# Fitting an antibody to an acidic helical surface

How do you grip a surface where greasy side chains sit among carboxylates? Covering hydrocarbon releases ordered water, but covering an acid is costly unless something replaces the water it loses. That is the problem posed by our target, a bacterial plasmid stabilization system protein, at a site made of helices and a short turn.

The target sequence is: MGERRVRWTETARRDLDAIVNSIAEDSVENALAVLERLRERAESLQVAAGRGRVVPELRGLDVLQYREVIEQPWRIVYRIEADHVLVMAVRDGRRELRSLLLERLVRS

The starting antibody Fv is: VH: QVQLQESGPGLVKPSQTLSLTCTVSGYSITGYYAWNWIRQHPGKGLEWIGYILYNGSTNYNPSLKSRVTISRDTSKNQFSLKLSSVTAADTAVYYCARLGGSDDYWGQGTLVTVSS VL: DVVMTQSPLSLPVTLGQPASISCRSSQSVVDSNGNDLLEWFQQRPGQSPRLLIYGGSNRASGVPDRFSGSGSGTDFTLKISRVEAEDVGVYYCYQSKKRTRTFGQGTKLEIK

Computed backbone of the complex, before any changes:
């Protein structure tokens, strides 16, 4: 097996809901399409999960266990576990993320 | 592939509740789509009734909103329409449909007649 | 609600000739990305509707290239370059920009 199941934290699921709520004021159809793109990108981590780069904001702080893949403009932040990939956050890449990711990941 | 099929009584008495179920195969109703009910009166055009989203959120045609409930049963991969207090004016072919994006899937349609 | 107004409502066409159907919306159906949330459906006699055009101008899979969509914002057109016998039916425009979805009244295409 070279494949891991992809799982989502409750906070990552809430990130998706926030994205839907923001977009759906303009278009429910576009919000649904964005969710599907994000789901597909995250599911692709079932194989070759190491291909995502270490989150740069965290790398500079010597925090190396979190990686990301991009579905523009969104950043999908995840951690590789022994038997699964855990999606930790989905955030707009145009926003400052360092403080948010530190608070979320420290407050485990 | 994705298939939708309507089921339910073809005859409903006035003042009762019309109840239909759409059974979906080949795709989960928790997928990121809107799951629609649409009807067509005899010899007339299409009228959108409402949808239920992947997360259970609903939206209804304002002209029908006071009488419509759309719900789902994710364990059976089904979504359903209830239309209360029916009259002969609710006689129509009822369709379920997954709409949006570059493709569409419709049920075959089921005629519901409201008559004493 | 967004009112979708089609013109004409009845369209007799000679076989092999072009046909054109107009759809106007009472409000813009463009999302913030510039996408027109406007579809055209065809309903042949006795059948369920099927998608012809999505996003105002994109043909759905399996739709012949004699069908084309154009327009933007509030003003849209469906064209059939050469009408064939199988094109008989009713054509609907439909918007999904607003939560309350709406169809046009339908245009019945017939062969003269």

Every structure and binding effect here is inferred by computation, and none is observed in an experiment. Numbering runs sequentially along each chain. Antibody residues carry VH or VL, and the rest belong to the target.

At the outset, VH Y32, VH L53 and VH Y54 lie along the target helix that runs through V28, L32 and L35. The light chain gathers around the turn, where VL K97 pairs with D26 and VL R101 with E29. Each mutant is built on the current lead, meaning the best design so far, and judged against it.

## VL CDR3 at the turn

Does VL K98G leave the antibody binding the target better or worse than the starting design? Better, by prediction, and the change is carried forward.

The lysine has no lasting partner on the target, whereas the glycine makes a main-chain hydrogen bond to the backbone of D26. Glycine's flexibility plausibly lets the loop adopt the necessary shape. Elsewhere, VH Y51 meets V28, VH N55 bonds to D17 and VL D31 bonds to N30, while VL S96 eases away from E29 and VL K97 gives up its bonds to D26.

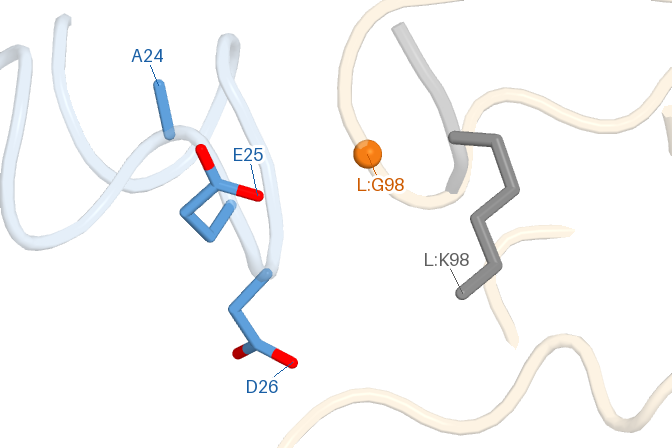
VL K98G near target A24, E25 and D26, with the old binder laid onto the new pose, the old side chain gray, the new residue orange and the target blue. These views use one predicted model apiece and draw its polar contacts as dashes; a bond that most other predictions lack is treated as absent in the text.

True or false: VL R99S favors binding relative to the current lead? False. Predicted binding is far worse, so the arginine stays.

In the current lead, it donates a hydrogen bond to the backbone of N21 and forms a salt bridge with E25. Serine, short and uncharged, keeps neither, and the bond from VH N55 to D17 also goes. Reach and charge both seem to matter here.

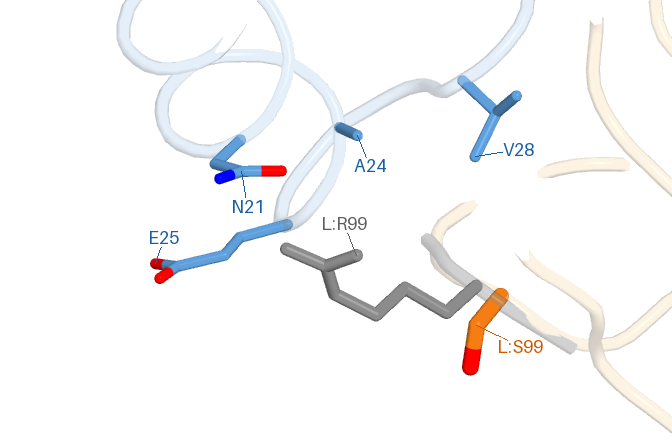
VL R99S beside target N21, A24, E25 and V28.

## The CDR1 loops at the start of the helix

Could you say whether VH A34L is a favorable change? Yes, it is predicted to be, and this mutant becomes the current lead.

Alanine only grazes L32, while leucine extends to V28 and E29. VL R99 also settles against A24, although the contacts of VH Y32 with L32, VH Y51 with V28 and VL D31 with N30 drop away. The likely benefit is that a larger nonpolar side chain fills spare room against the helix.

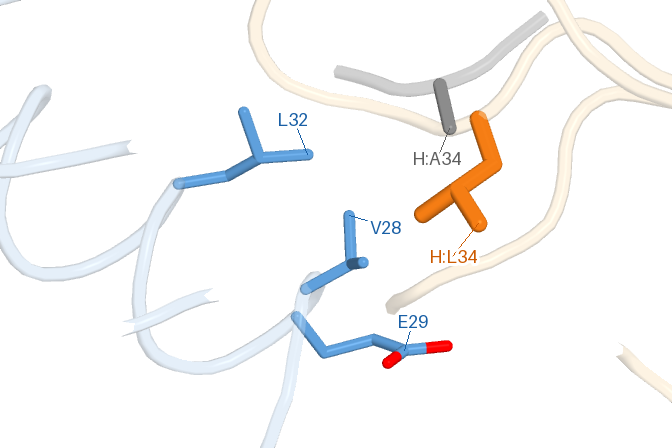
VH A34L with target V28, E29 and L32.

What does VL L37R do to affinity? It raises the computed affinity, and we keep it.

Leucine rests against S27, a small polar residue to which its side chain can offer no hydrogen bond. Arginine instead bonds to N30. Meanwhile VL D31 regains N30, VL K97 recovers its salt bridge with D26, and the backbone of VH T30 bonds to R39. A long, positive donor probably suits this acidic neighborhood, even without a salt bridge of its own.

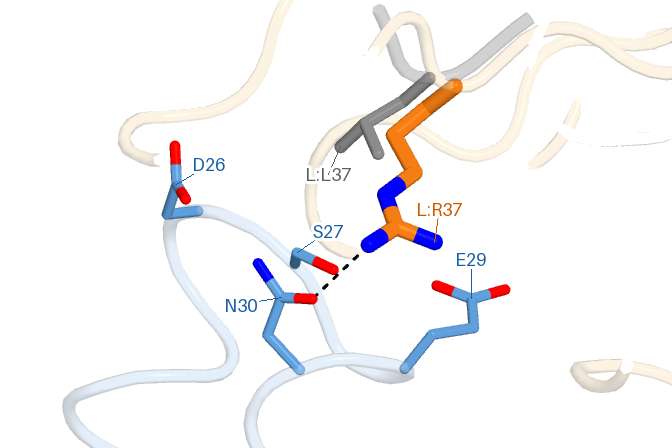
VL L37R among target D26, S27, E29 and N30.

What follows from VH L34R? Decline, and the predicted decline is steep. Leucine stays.

By now the leucine nestles against V28, E29 and L32. With arginine, the antibody cannot be placed reliably on the target, so there are no new contacts to read. E29 might look like a partner, but presumably a long, charged group is hard to accommodate beside V28 and L32.

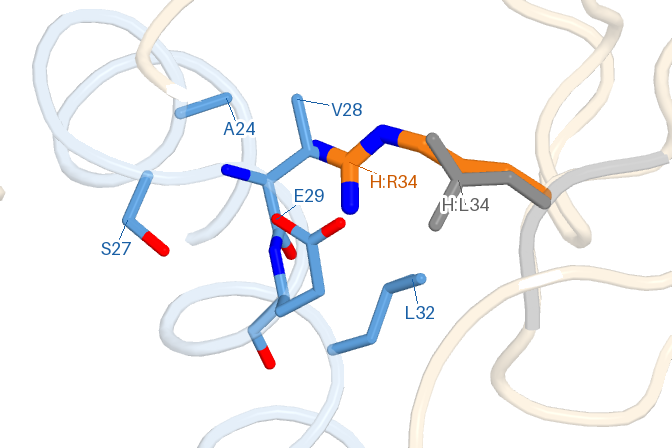
VH L34R laid onto the earlier design's pose, with target A24, S27, V28, E29 and L32.

## Along the helix from E29 to R39

With VL S96A, does the antibody bind more tightly or more loosely? Neither. The predictions are about equal, and the current lead keeps its serine.

Both side chains merely brush E29, which suggests that the hydroxyl contributes little. The mutant also brings VL E39 near the similarly charged E29, with no evident net penalty.

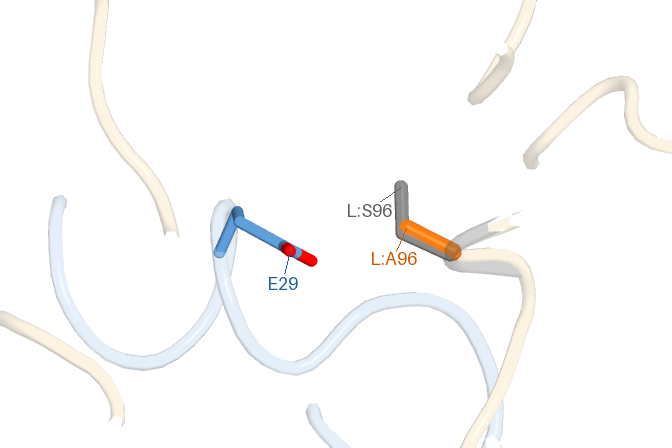
VL S96A next to target E29.

Is it true that VH Y32A would favor binding? No, modelled binding is essentially unaffected, and the change is not adopted.

Tyrosine lies across L35, E36 and R39, while alanine sits against L32 and E36. Removing a whole ring at so little apparent cost teaches us that a side chain can cover a good deal of surface and still be dispensable.

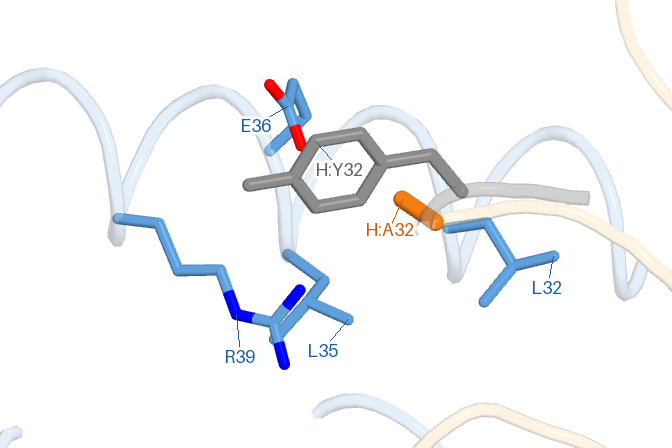
VH Y32A alongside target L32, L35, E36 and R39.

Would you call VL R37N favorable? The prediction is unfavorable, so arginine remains.

Asparagine can form hydrogen bonds too, but here it only skims S27 and the bond to N30 disappears. VH T30 loses R39 and VH L34 loses L32 as well. Polarity alone seems insufficient, and arginine's advantage over both leucine and asparagine may lie in its length, its charge or both.

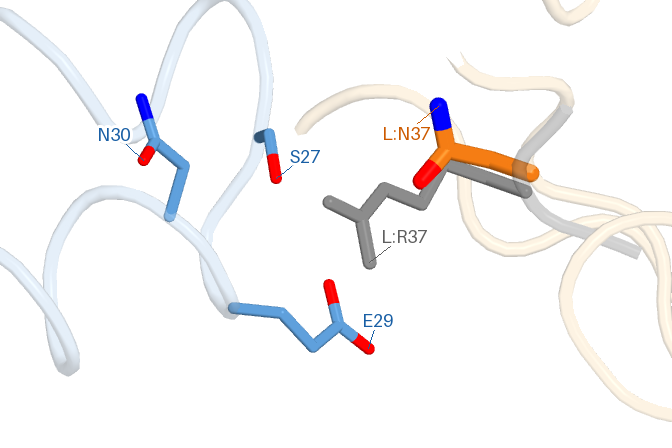
VL R37N with target S27, E29 and N30.

How does affinity respond to VH Y33H? It is predicted to fall, and we retain tyrosine.

Either ring makes only glancing contact with L32, so the direct contacts do not explain the result. Nearby, VH Y32 gains contact with L32 and a hydrogen bond to R39, while VH T30 loses its backbone bond to R39. Perhaps VH Y33 helps shape the loop.

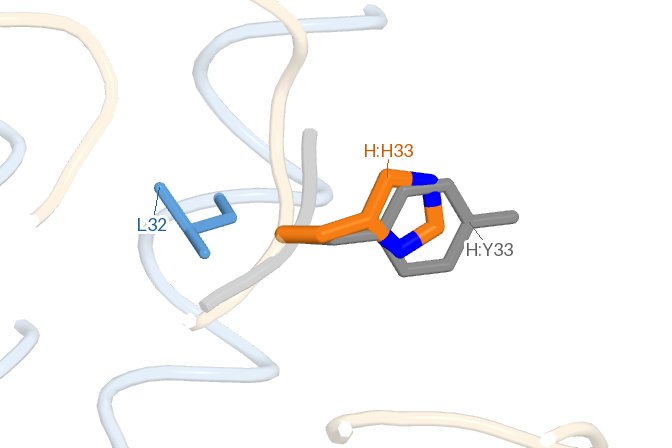
VH Y33H near target L32.

## VL CDR3 against E25 and D26

Which verdict describes the effect of VL R99K? Decline, according to the prediction, and the current lead stands.

Lysine preserves the salt bridge with E25 and the contact with A24, but it lacks arginine's hydrogen bonds to the side chain and backbone of N21. VH T30 also lets go of R39, and VH N55 no longer rests against D17. Since lysine costs less than serine does, charge probably does part of the job, with arginine's branched guanidinium group supplying more.

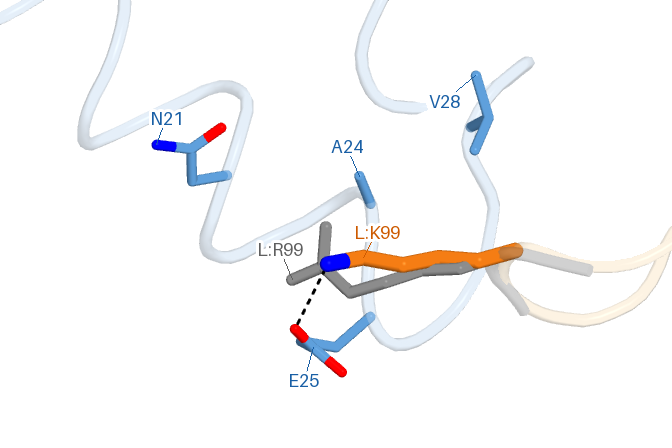
VL R99K beside target N21, A24, E25 and V28.

Does VL K97G leave the antibody with a stronger or a weaker hold on the target than the current lead has? Far weaker, as modelled, so the lysine is kept.

Its salt bridge with D26 gives way to the faintest contact, and VH T30 and VH L34 lose R39 and L32 respectively. Compare the neighboring position, where glycine replaces a lysine with no partner. Here it removes a paired charge, which may matter especially because the acidic VL D31 also lies near D26.

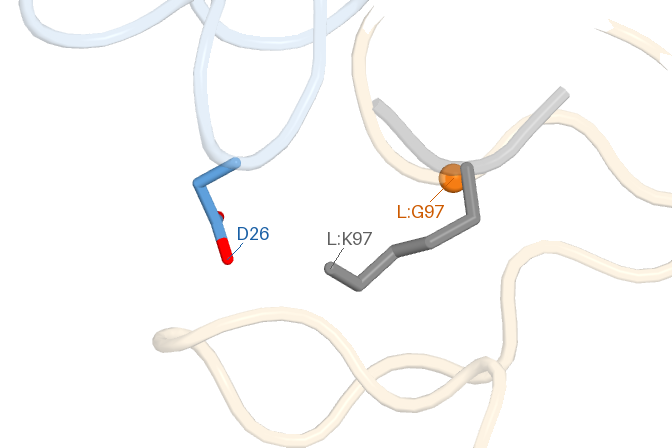
VL K97G next to target D26.

## The heavy chain around V28, L32 and L35

True or false: VH Y32W favors binding? False. It is expected to weaken binding, and tyrosine stays.

Tryptophan contacts L32 and E36, giving up tyrosine's L35 and R39. Yet alanine makes that same exchange without penalty, so those losses alone cannot be the reason. The bulky indole may simply be harder to fit.

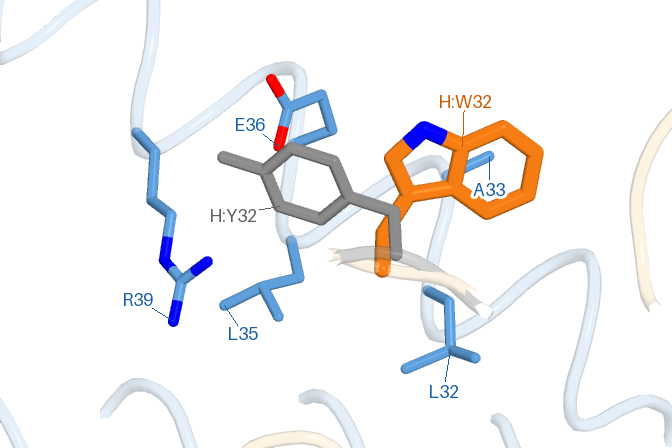
VH Y32W with target L32, A33, L35, E36 and R39.

May I ask whether VH L53F is favorable? No, it is predicted to be strongly unfavorable, and leucine remains.

Leucine leans on V28, whereas phenylalanine reaches V20, V28 and L32. VL D31 picks up S27, but VH Y54 loses L32, VH L34 loses E29, and the salt bridge from VL K97 to D26 breaks. The ring appears to win its contacts by unsettling the rest of the interface.

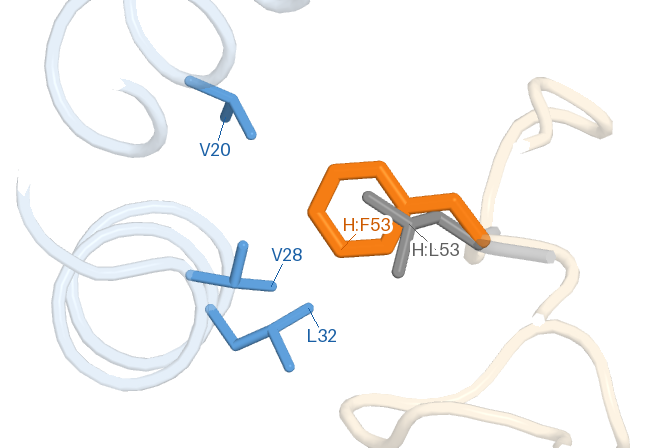
VH L53F among target V20, V28 and L32.

What does VH Y54G do to affinity? It sharply lowers the predicted affinity, and the change is set aside.

The tyrosine ring lies on V20, L32 and L35, and the residue also hydrogen-bonds to D17. Glycine has no side chain for either task. No dependable arrangement of the complex emerges, which is consistent with removing an anchor.

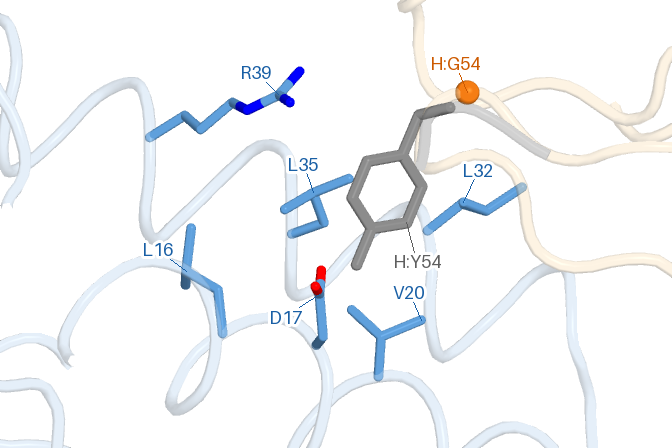
VH Y54G laid onto the earlier design's pose, with target L16, D17, V20, L32, L35 and R39.

And a verdict on VH Y54R? Decline, a large one in the prediction, so we keep tyrosine.

Again the complex is too uncertain for contacts to be assigned. Arginine could in principle pair with D17, but it would bring charge onto the nonpolar patch that tyrosine covers, close to R39. Taken with glycine, this suggests that the position needs hydrophobic surface as well as size.

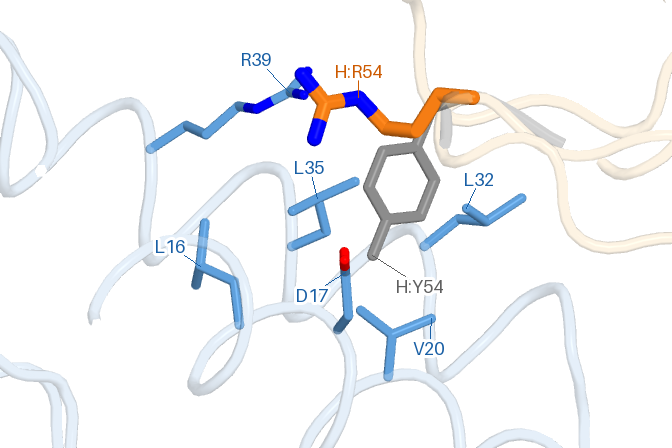
VH Y54R laid onto the earlier design's pose, showing target L16, D17, V20, L32, L35 and R39.

## The whole interface

The best design is VL K98G + VH A34L + VL L37R. It is predicted to bind far better than the start, and its interface is modelled with confidence.

Its sequence is: VH: QVQLQESGPGLVKPSQTLSLTCTVSGYSITGYYLWNWIRQHPGKGLEWIGYILYNGSTNYNPSLKSRVTISRDTSKNQFSLKLSSVTAADTAVYYCARLGGSDDYWGQGTLVTVSS VL: DVVMTQSPLSLPVTLGQPASISCRSSQSVVDSNGNDRLEWFQQRPGQSPRLLIYGGSNRASGVPDRFSGSGSGTDFTLKISRVEAEDVGVYYCYQSKGRTRTFGQGTKLEIK

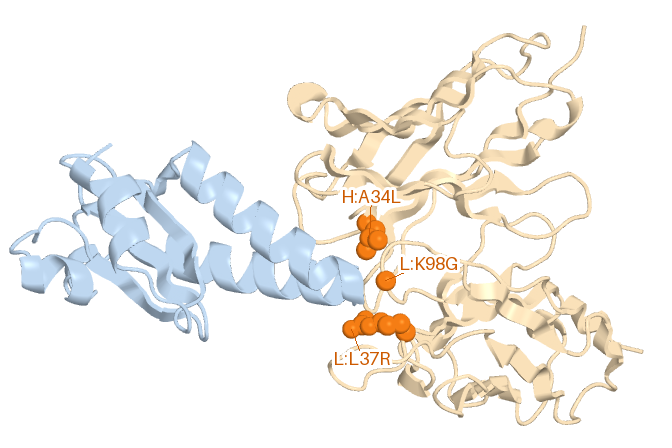
The final complex, with the target pale blue, the binder pale orange and the side chains that differ from the start as orange spheres.

So what does this target want? On the nonpolar patch, the predictions favor a close fit: tyrosine at VH 54 to cover V20, L32 and L35 while bonding to D17, and leucines at VH 34 and VH 53 against V28. Around the acidic turn they favor long, positive side chains, with arginine at VL 99 for N21 and E25, lysine at VL 97 for D26 and arginine at VL 37 for N30. Glycine is favored at VL 98, where the backbone meets D26.

VH 32 and VL 96 each tolerate alanine, while VH 33 does better with tyrosine than histidine. The predictions warn against arginine at VH 34 or VH 54, stripping the ring from VH 54, adding bulk at VH 32 or VH 53, and shortening the basic side chains that already have partners on the target.